Target, a DUF5678 domain-containing protein from Microvirga: MDVSLTSHPVYRAYVIDPNGGILIAHALICQSDDEAISKAKEYATGNAVELWDRGRKIAFIPLGGAPCVIF

Starting binder, a 121-residue nanobody (VHH): QVQLVESGGGVVQPGRSLRLSCAASGFTGIILQSGWYRQAPGKQRELVASINAITGKINYADSVKGRFTISRDNSKNTMYLQMNSLKPEDTAVYYCAKLVIDDYETSTRYWGQGTQVTVSS

Here is the predicted structure of the unmutated complex.
Amino acid sequence: MDVSLTSHPVYRAYVIDPNGGILIAHALICQSDDEAISKAKEYATGNAVELWDRGRKIAFIPLGGAPCVIF
Amino acid sequence: QVQLVESGGGVVQPGRSLRLSCAASGFTGIILQSGWYRQAPGKQRELVASINAITGKINYADSVKGRFTISRDNSKNTMYLQMNSLKPEDTAVYYCAKLVIDDYETSTRYWGQGTQVTVSS
């Protein structure tokens, strides 16, 4: 069942602390970049969020969730 | 068994230097970040320096920029913090830490036991 998910893109939302380090990271189970961006915005309530698929940077989501910078 | 072991702390006069080491072993997840934190009495633990394991980017707290240098030796699985021009306000317990994630989980930060750095006349 989950073998196909482990071979799919691995979306991670990195919650960024004020010094630019990573405070916490969340794995997101998503089928598209757009879905991943929507889910990642939920974590941008107290900090900015960087969204990645493994080594591919997808988006930077500022505090408050908008406007996002999409790469 | 995950272990992080700090060494190199001590008591020094202002203006002197110390070098901290952090030996890591037993990690099985993906390391996202390696870093040094410190906690002074009555204060919250704060990030001092970090290396993003994905990009290699290094970040420093403003209070230590130009004085502290984080580095690593991948062959020894060891991270270092070179602390120059030490000030009394650098007095704290210093912790090394690694942020680790498995594919379907929220990340976990693992901590060493800490090493005391005291800067006093």

The site comprises the target's strand residues R12, Y14, I16, D17, L23 to A27, E50 and W52, and its loop residues N19 to I22, R54 and G55. In the starting complex, the binder's CDR1 meets target Y14, G21 and I22, CDR2 meets target Y14, G20 and W52, and CDR3 runs along target I22 to H26, also reaching R12 and I29. Numbering is sequential along each chain and follows no antibody scheme.

All structures and outcomes here are computed predictions, and none comes from an experiment. Every substitution is in the binder, and each mutant is made from and compared with the baseline, the best design up to that point.

T55M is likely to be neutral for binding, relative to the baseline. In CDR2, T55 rests against target W52, and methionine keeps that contact, while binder N59 loses its hydrogen bond to the backbone of target G20. The longer side chain seems to gain nothing further from the tryptophan ring, and T55 stays.

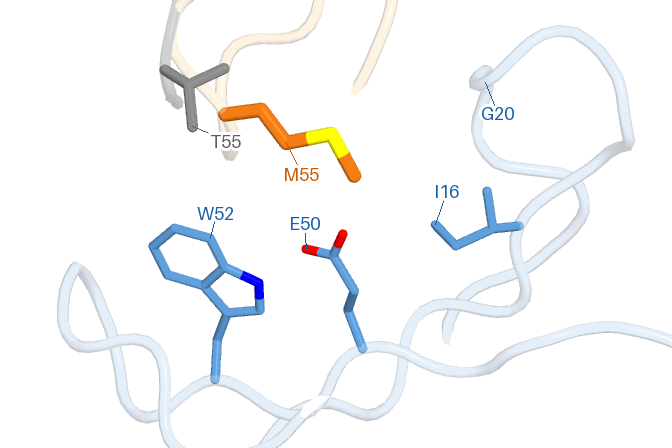
T55M with target I16, G20, E50 and W52; in the close-ups, the old side chain is gray, the new one orange and the target's residues blue. Only one of the repeated predictions is pictured each time, with dashes for its possible hydrogen bonds; the description keeps to bonds found in a majority of the models.

Swap in S107G and the nanobody is predicted to end up a far weaker binder. In CDR3, S107 lies against target A25 and hydrogen-bonds to its backbone through both main chain and hydroxyl. The mutant cannot be placed reliably on the target. Glycine removes the hydroxyl and makes the chain more flexible, either of which could undo this strand-like pairing. The baseline is unchanged.

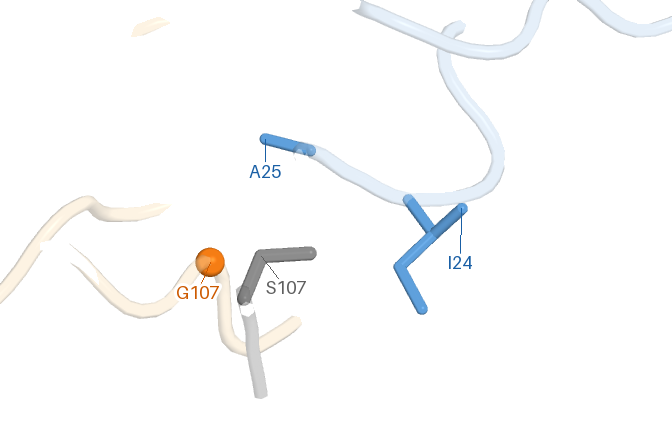
S107G with target I24 and A25.

Q33W in the binder greatly weakens predicted binding. Q33, in CDR1, fits against target G21 and I22 and hydrogen-bonds to the I22 backbone. With tryptophan, the model finds no dependable arrangement of the complex. The rigid indole is probably too bulky for this close approach and unable to reproduce the amide's bond, and Q33 is retained.

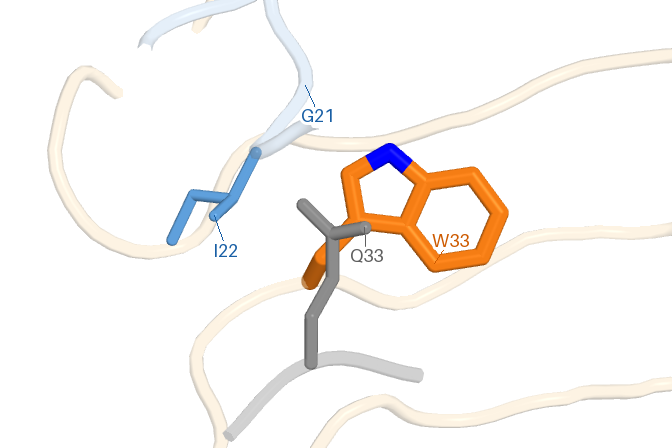
Q33W with target G21 and I22.

If the binder undergoes R109Y, its complex with the target is expected to form much less readily. R109, in CDR3, donates hydrogen bonds to the backbone of target I22 and L23. The mutant's binding geometry is uncertain, but a tyrosine hydroxyl is presumably a poor replacement for a guanidinium group that can span neighboring carbonyls. The baseline keeps R109.

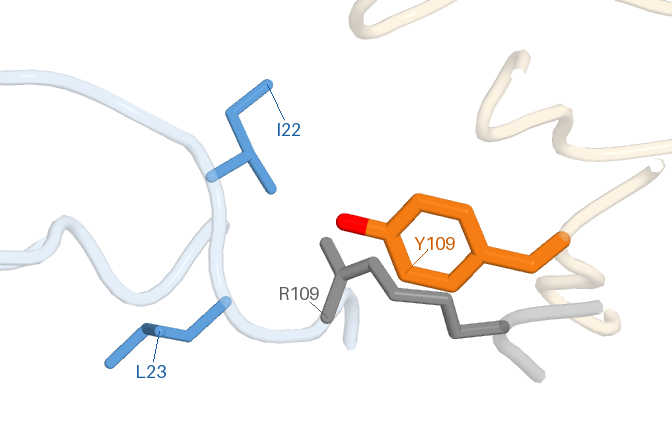
R109Y with target I22 and L23.

The S50D mutant's predicted affinity for the target decreases. S50, in CDR2, only grazes target G21, and the mutant has no well-defined placement, so the contacts explain little. One possibility is that aspartate brings an unpartnered negative charge close to the target's loop backbone. Serine stays.

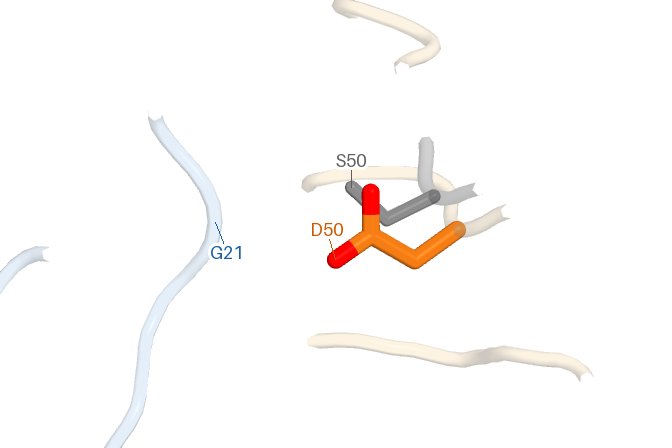
S50D with target G21.

Under I30Y, the modelled interface becomes neither stronger nor weaker. I30, in CDR1, makes only marginal contact with target R12, and the same is true of tyrosine. An aromatic ring can stack against arginine, but this one does not appear to do so. The substitution is not carried forward.

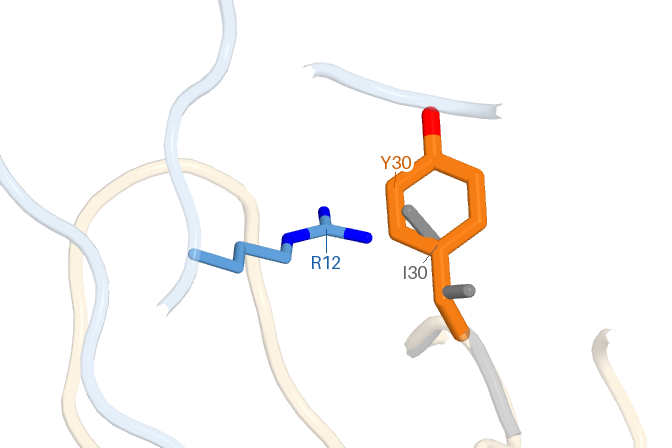
I30Y with target R12.

I30T and L32F together are likely to be highly detrimental to binding. In the baseline's CDR1, I30 brushes target R12 and L32 sits against target Y14, whereas the double mutant yields no trustworthy complex. Phenylalanine may crowd the tyrosine, although this mutant alone cannot assign the loss to either substitution. Neither is kept.

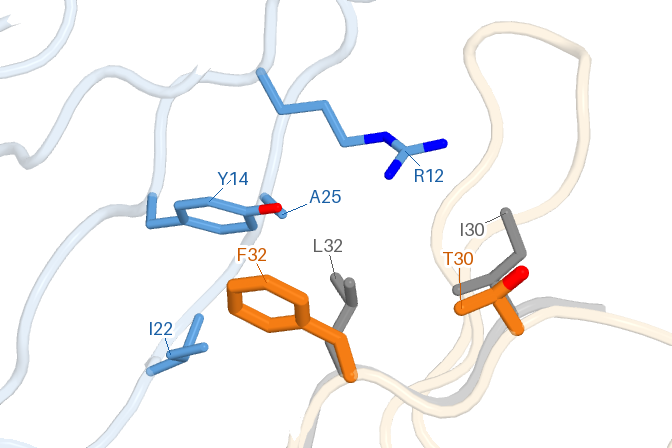
I30T and L32F, superimposed on the baseline pose, with target R12, Y14, I22 and A25.

Swap in I30E and the nanobody ends up a stronger binder in the prediction. Where isoleucine hardly reaches target R12, glutamate forms a salt bridge with it, and binder D103 gives up its own bridge to that arginine. Binder T106 gains packing against target H26, while binder T55 and N59 lose theirs against target W52 and G20, respectively. Charge pairing plausibly explains why glutamate helps where tyrosine does not. I30E enters the baseline.

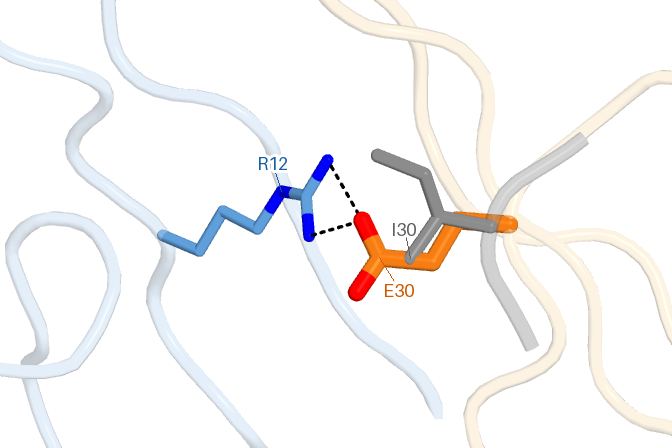
I30E with target R12.

L99F in the binder sharply weakens computed binding. L99, in CDR3, makes a hydrophobic contact with target I22, and the mutant has no reliable docked position. Since phenylalanine is also hydrophobic, the likelier difficulty is shape, with a broad, flat ring taking a space suited to leucine. L99 remains.

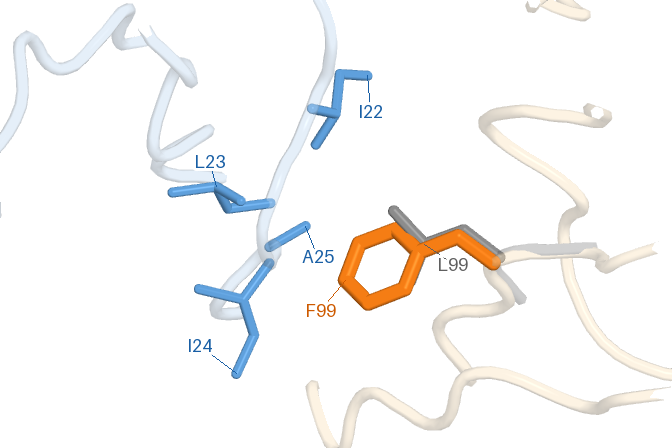
L99F, superimposed on the baseline pose, with target I22, L23, I24 and A25.

If the binder undergoes T106D, the complex is predicted to form about as readily as before. T106, in CDR3, lies against target I24 and H26 and hydrogen-bonds to H26. Aspartate preserves the histidine contacts but trades the I24 packing for a hydrogen bond to the backbone of target A27, which loses its main-chain bond to binder E105. Binder I54 also meets target W52, and binder D103 again pairs with target R12. These exchanges appear to cancel, and T106 stays.

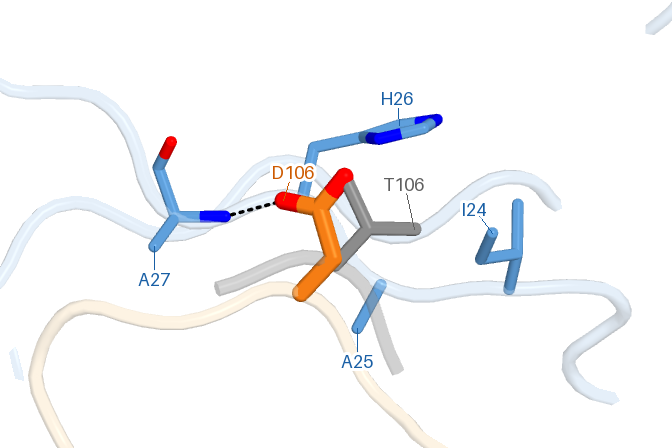
T106D with target I24, A25, H26 and A27.

For the double mutant I54L and I101M, predicted affinity increases. In CDR2, I54 only skims target Y14, whereas leucine settles against target W52. In CDR3, I101 contacts target R12 and A25, and the longer, more flexible methionine contacts R12 and A27. Binder Q33, T55 and N59 gain packing against target G21, W52 and G20, respectively, while binder T106 loses its hold on target I24 and H26. A better nonpolar fit may be responsible, but neither substitution can be credited separately. Both join the baseline.

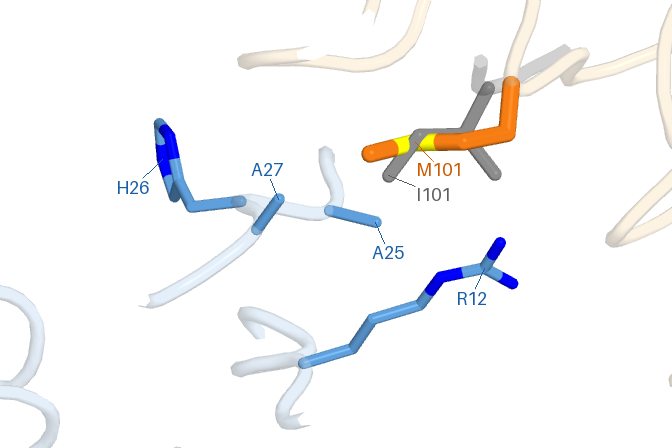
I101M with target R12, A25, H26 and A27.

Under L32F alone, the interface is expected to become far weaker. In this baseline, L32 lightly touches target R12, Y14, I22 and A25, and with phenylalanine the complex is no longer confidently modelled. Light contact with surrounding residues may indicate a confined space with no room for a ring. The result suggests that L32F could also account for the earlier loss alongside I30T. L32 is retained.

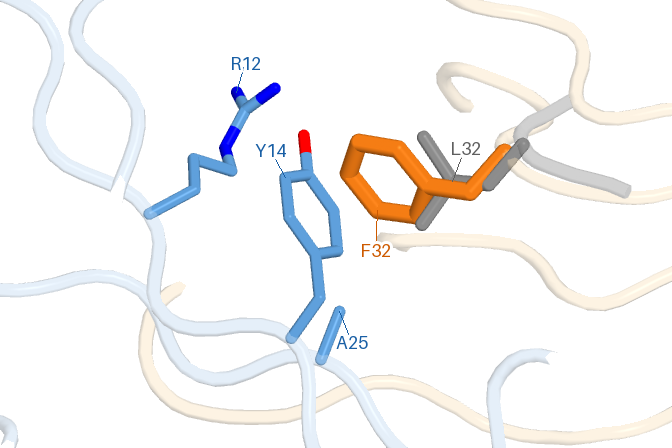
L32F with target R12, Y14 and A25.

L32W combined with S107Y is likely to be very detrimental relative to the baseline. Tryptophan puts a still larger ring at the CDR1 position near target Y14, and tyrosine replaces the small serine that bonds to the backbone of target A25. No convincing bound arrangement emerges. Crowding is plausible at either position, but their contributions cannot be separated, and both substitutions are dropped.

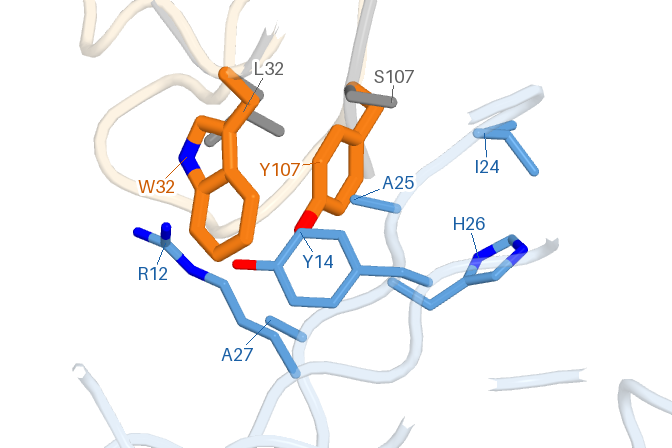
L32W and S107Y, superimposed on the baseline pose, with target R12, Y14 and I24 to A27.

Swap in Q33P and the result is predicted to be a much weaker binder. Glutamine still lies against target G21 and I22 and bonds to the I22 backbone, while the mutant's position on the target is unresolved. Proline cannot donate that bond and may also distort CDR1. As proline and tryptophan both fare badly, loss of the glutamine contacts is a reasonable common cause. Q33 stays.

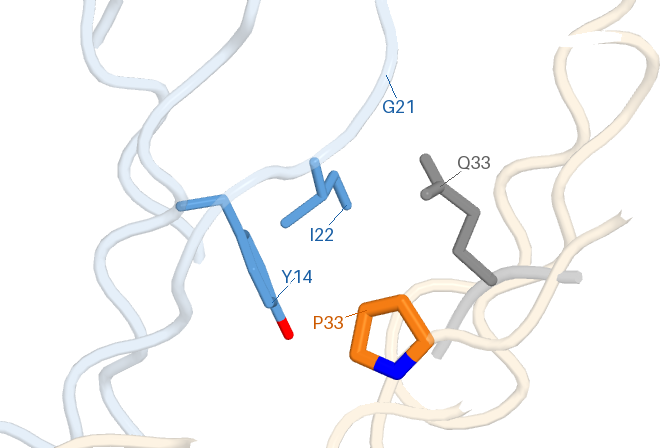
Q33P with target Y14, G21 and I22.

N52R in the binder strengthens predicted binding. N52, in CDR2, scarcely reaches target I22. Arginine lies against that residue, hydrogen-bonds to the backbone of target G20 and forms a salt bridge with target E50. Its long aliphatic stem and charged tip seem well matched to this mixed surface, outweighing the loss of packing between binder L54 and target W52. N52R is added to the baseline.

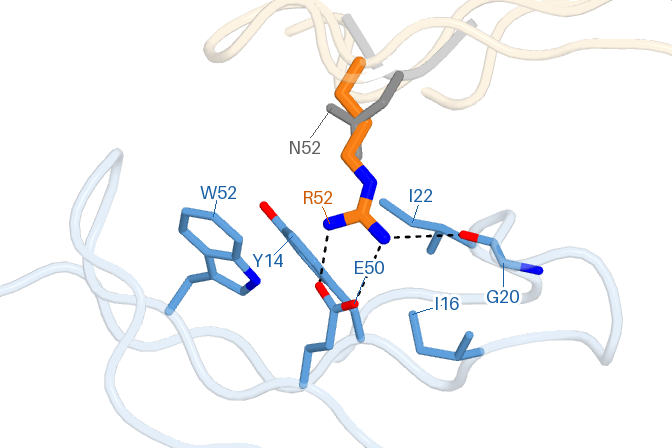
N52R with target Y14, I16, G20, I22, E50 and W52.

If the binder undergoes Y104L, the complex is expected to form about as readily as the baseline's. Tyrosine and leucine at this CDR3 position each make only glancing contact with target A27. The ring and its hydroxyl therefore seem to contribute little in this background, and the baseline keeps Y104.

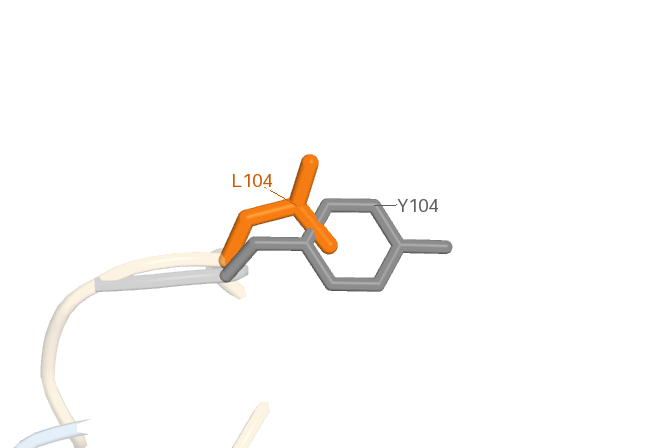
Y104L, with no target residue near enough to be drawn.

With R52M and S107L together, computed affinity falls steeply. Methionine lacks the group through which binder R52 engages target E50 and the G20 backbone, and leucine lacks the hydroxyl through which binder S107 bonds to target A25. The mutant cannot be positioned with confidence. Either loss could matter, and this pair does not tell them apart. Neither substitution is adopted.

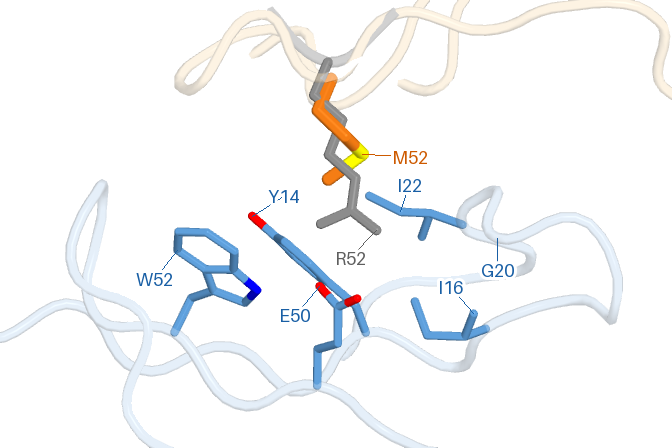
R52M, superimposed on the baseline pose, with target Y14, I16, G20, I22, E50 and W52.

Under T55A, the predicted interface is about as strong as before. T55 rests against target W52, whereas alanine makes no persistent target contact. Neighboring binder L54 takes up packing against that tryptophan, which may compensate. Together with T55M, this suggests a position tolerant of different side-chain sizes. T55 is kept.

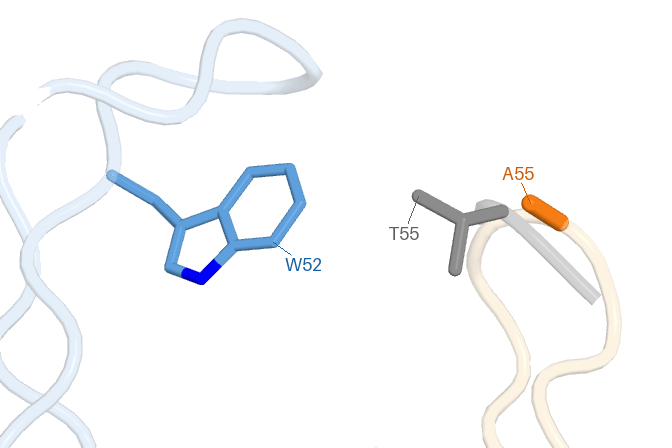
T55A with target W52.

Q33N together with L99F is likely to be strongly detrimental to binding. Asparagine, a methylene shorter than glutamine, loses the packing against target G21 and the backbone bond to target I22, which it now only brushes. F99 spreads across target I22 to A25, where leucine contacts just I22. Binder L32, L54 and N59 gain packing against target Y14, W52 and N19, respectively, but N59 loses its bond to target G20, and binder M101 and E105 lose their contacts with target A27. Wider packing apparently cannot make up for these losses, although the effect cannot be divided between the substitutions. The baseline stands.

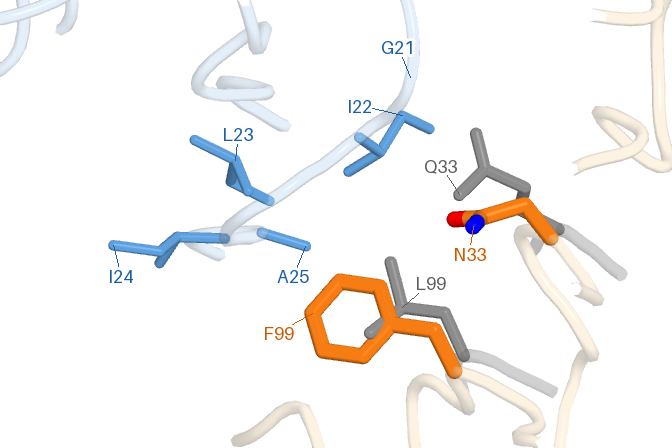
Q33N and L99F with target G21, I22, L23, I24 and A25.

The best design in the series carries I30E, N52R, I54L and I101M, and is predicted to bind far better than the starting nanobody.

Final binder: QVQLVESGGGVVQPGRSLRLSCAASGFTGEILQSGWYRQAPGKQRELVASIRALTGKINYADSVKGRFTISRDNSKNTMYLQMNSLKPEDTAVYYCAKLVMDDYETSTRYWGQGTQVTVSS

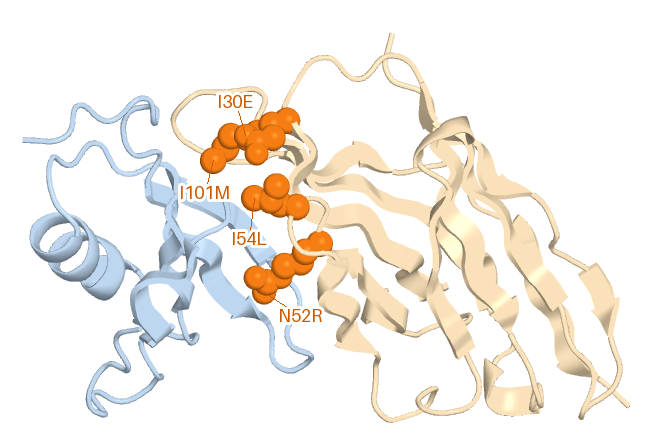
The whole final complex, with the target in pale blue, the binder in pale orange and the side chains that differ from the start as orange spheres.

The predictions favor a binder that satisfies the target's exposed backbone from G20 to A27 and fits closely around target I22. On the binder, this means glutamine at 33, long enough to bond to the backbone of target I22; a small serine at 107, pairing with target A25; arginine at 109, bonding to the backbone of target I22 and L23; and leucine at 99, against target I22. Binder N59 and the main chain of E105 extend the hydrogen bonding to target G20 and A27, respectively.

Around this core, the predictions favor complementary charges, with glutamate at binder position 30 facing target R12 and arginine at binder position 52 reaching target E50. Leucine at 54 and methionine at 101 are favored as a pair, while binder positions 55, 104 and 106 tolerate the replacements tried without benefit. The binder changes to avoid, on these predictions, are aromatic rings at 32 or 99, aspartate at 50, and replacements at 33, 107 or 109 that give up side-chain hydrogen bonds to the target's backbone.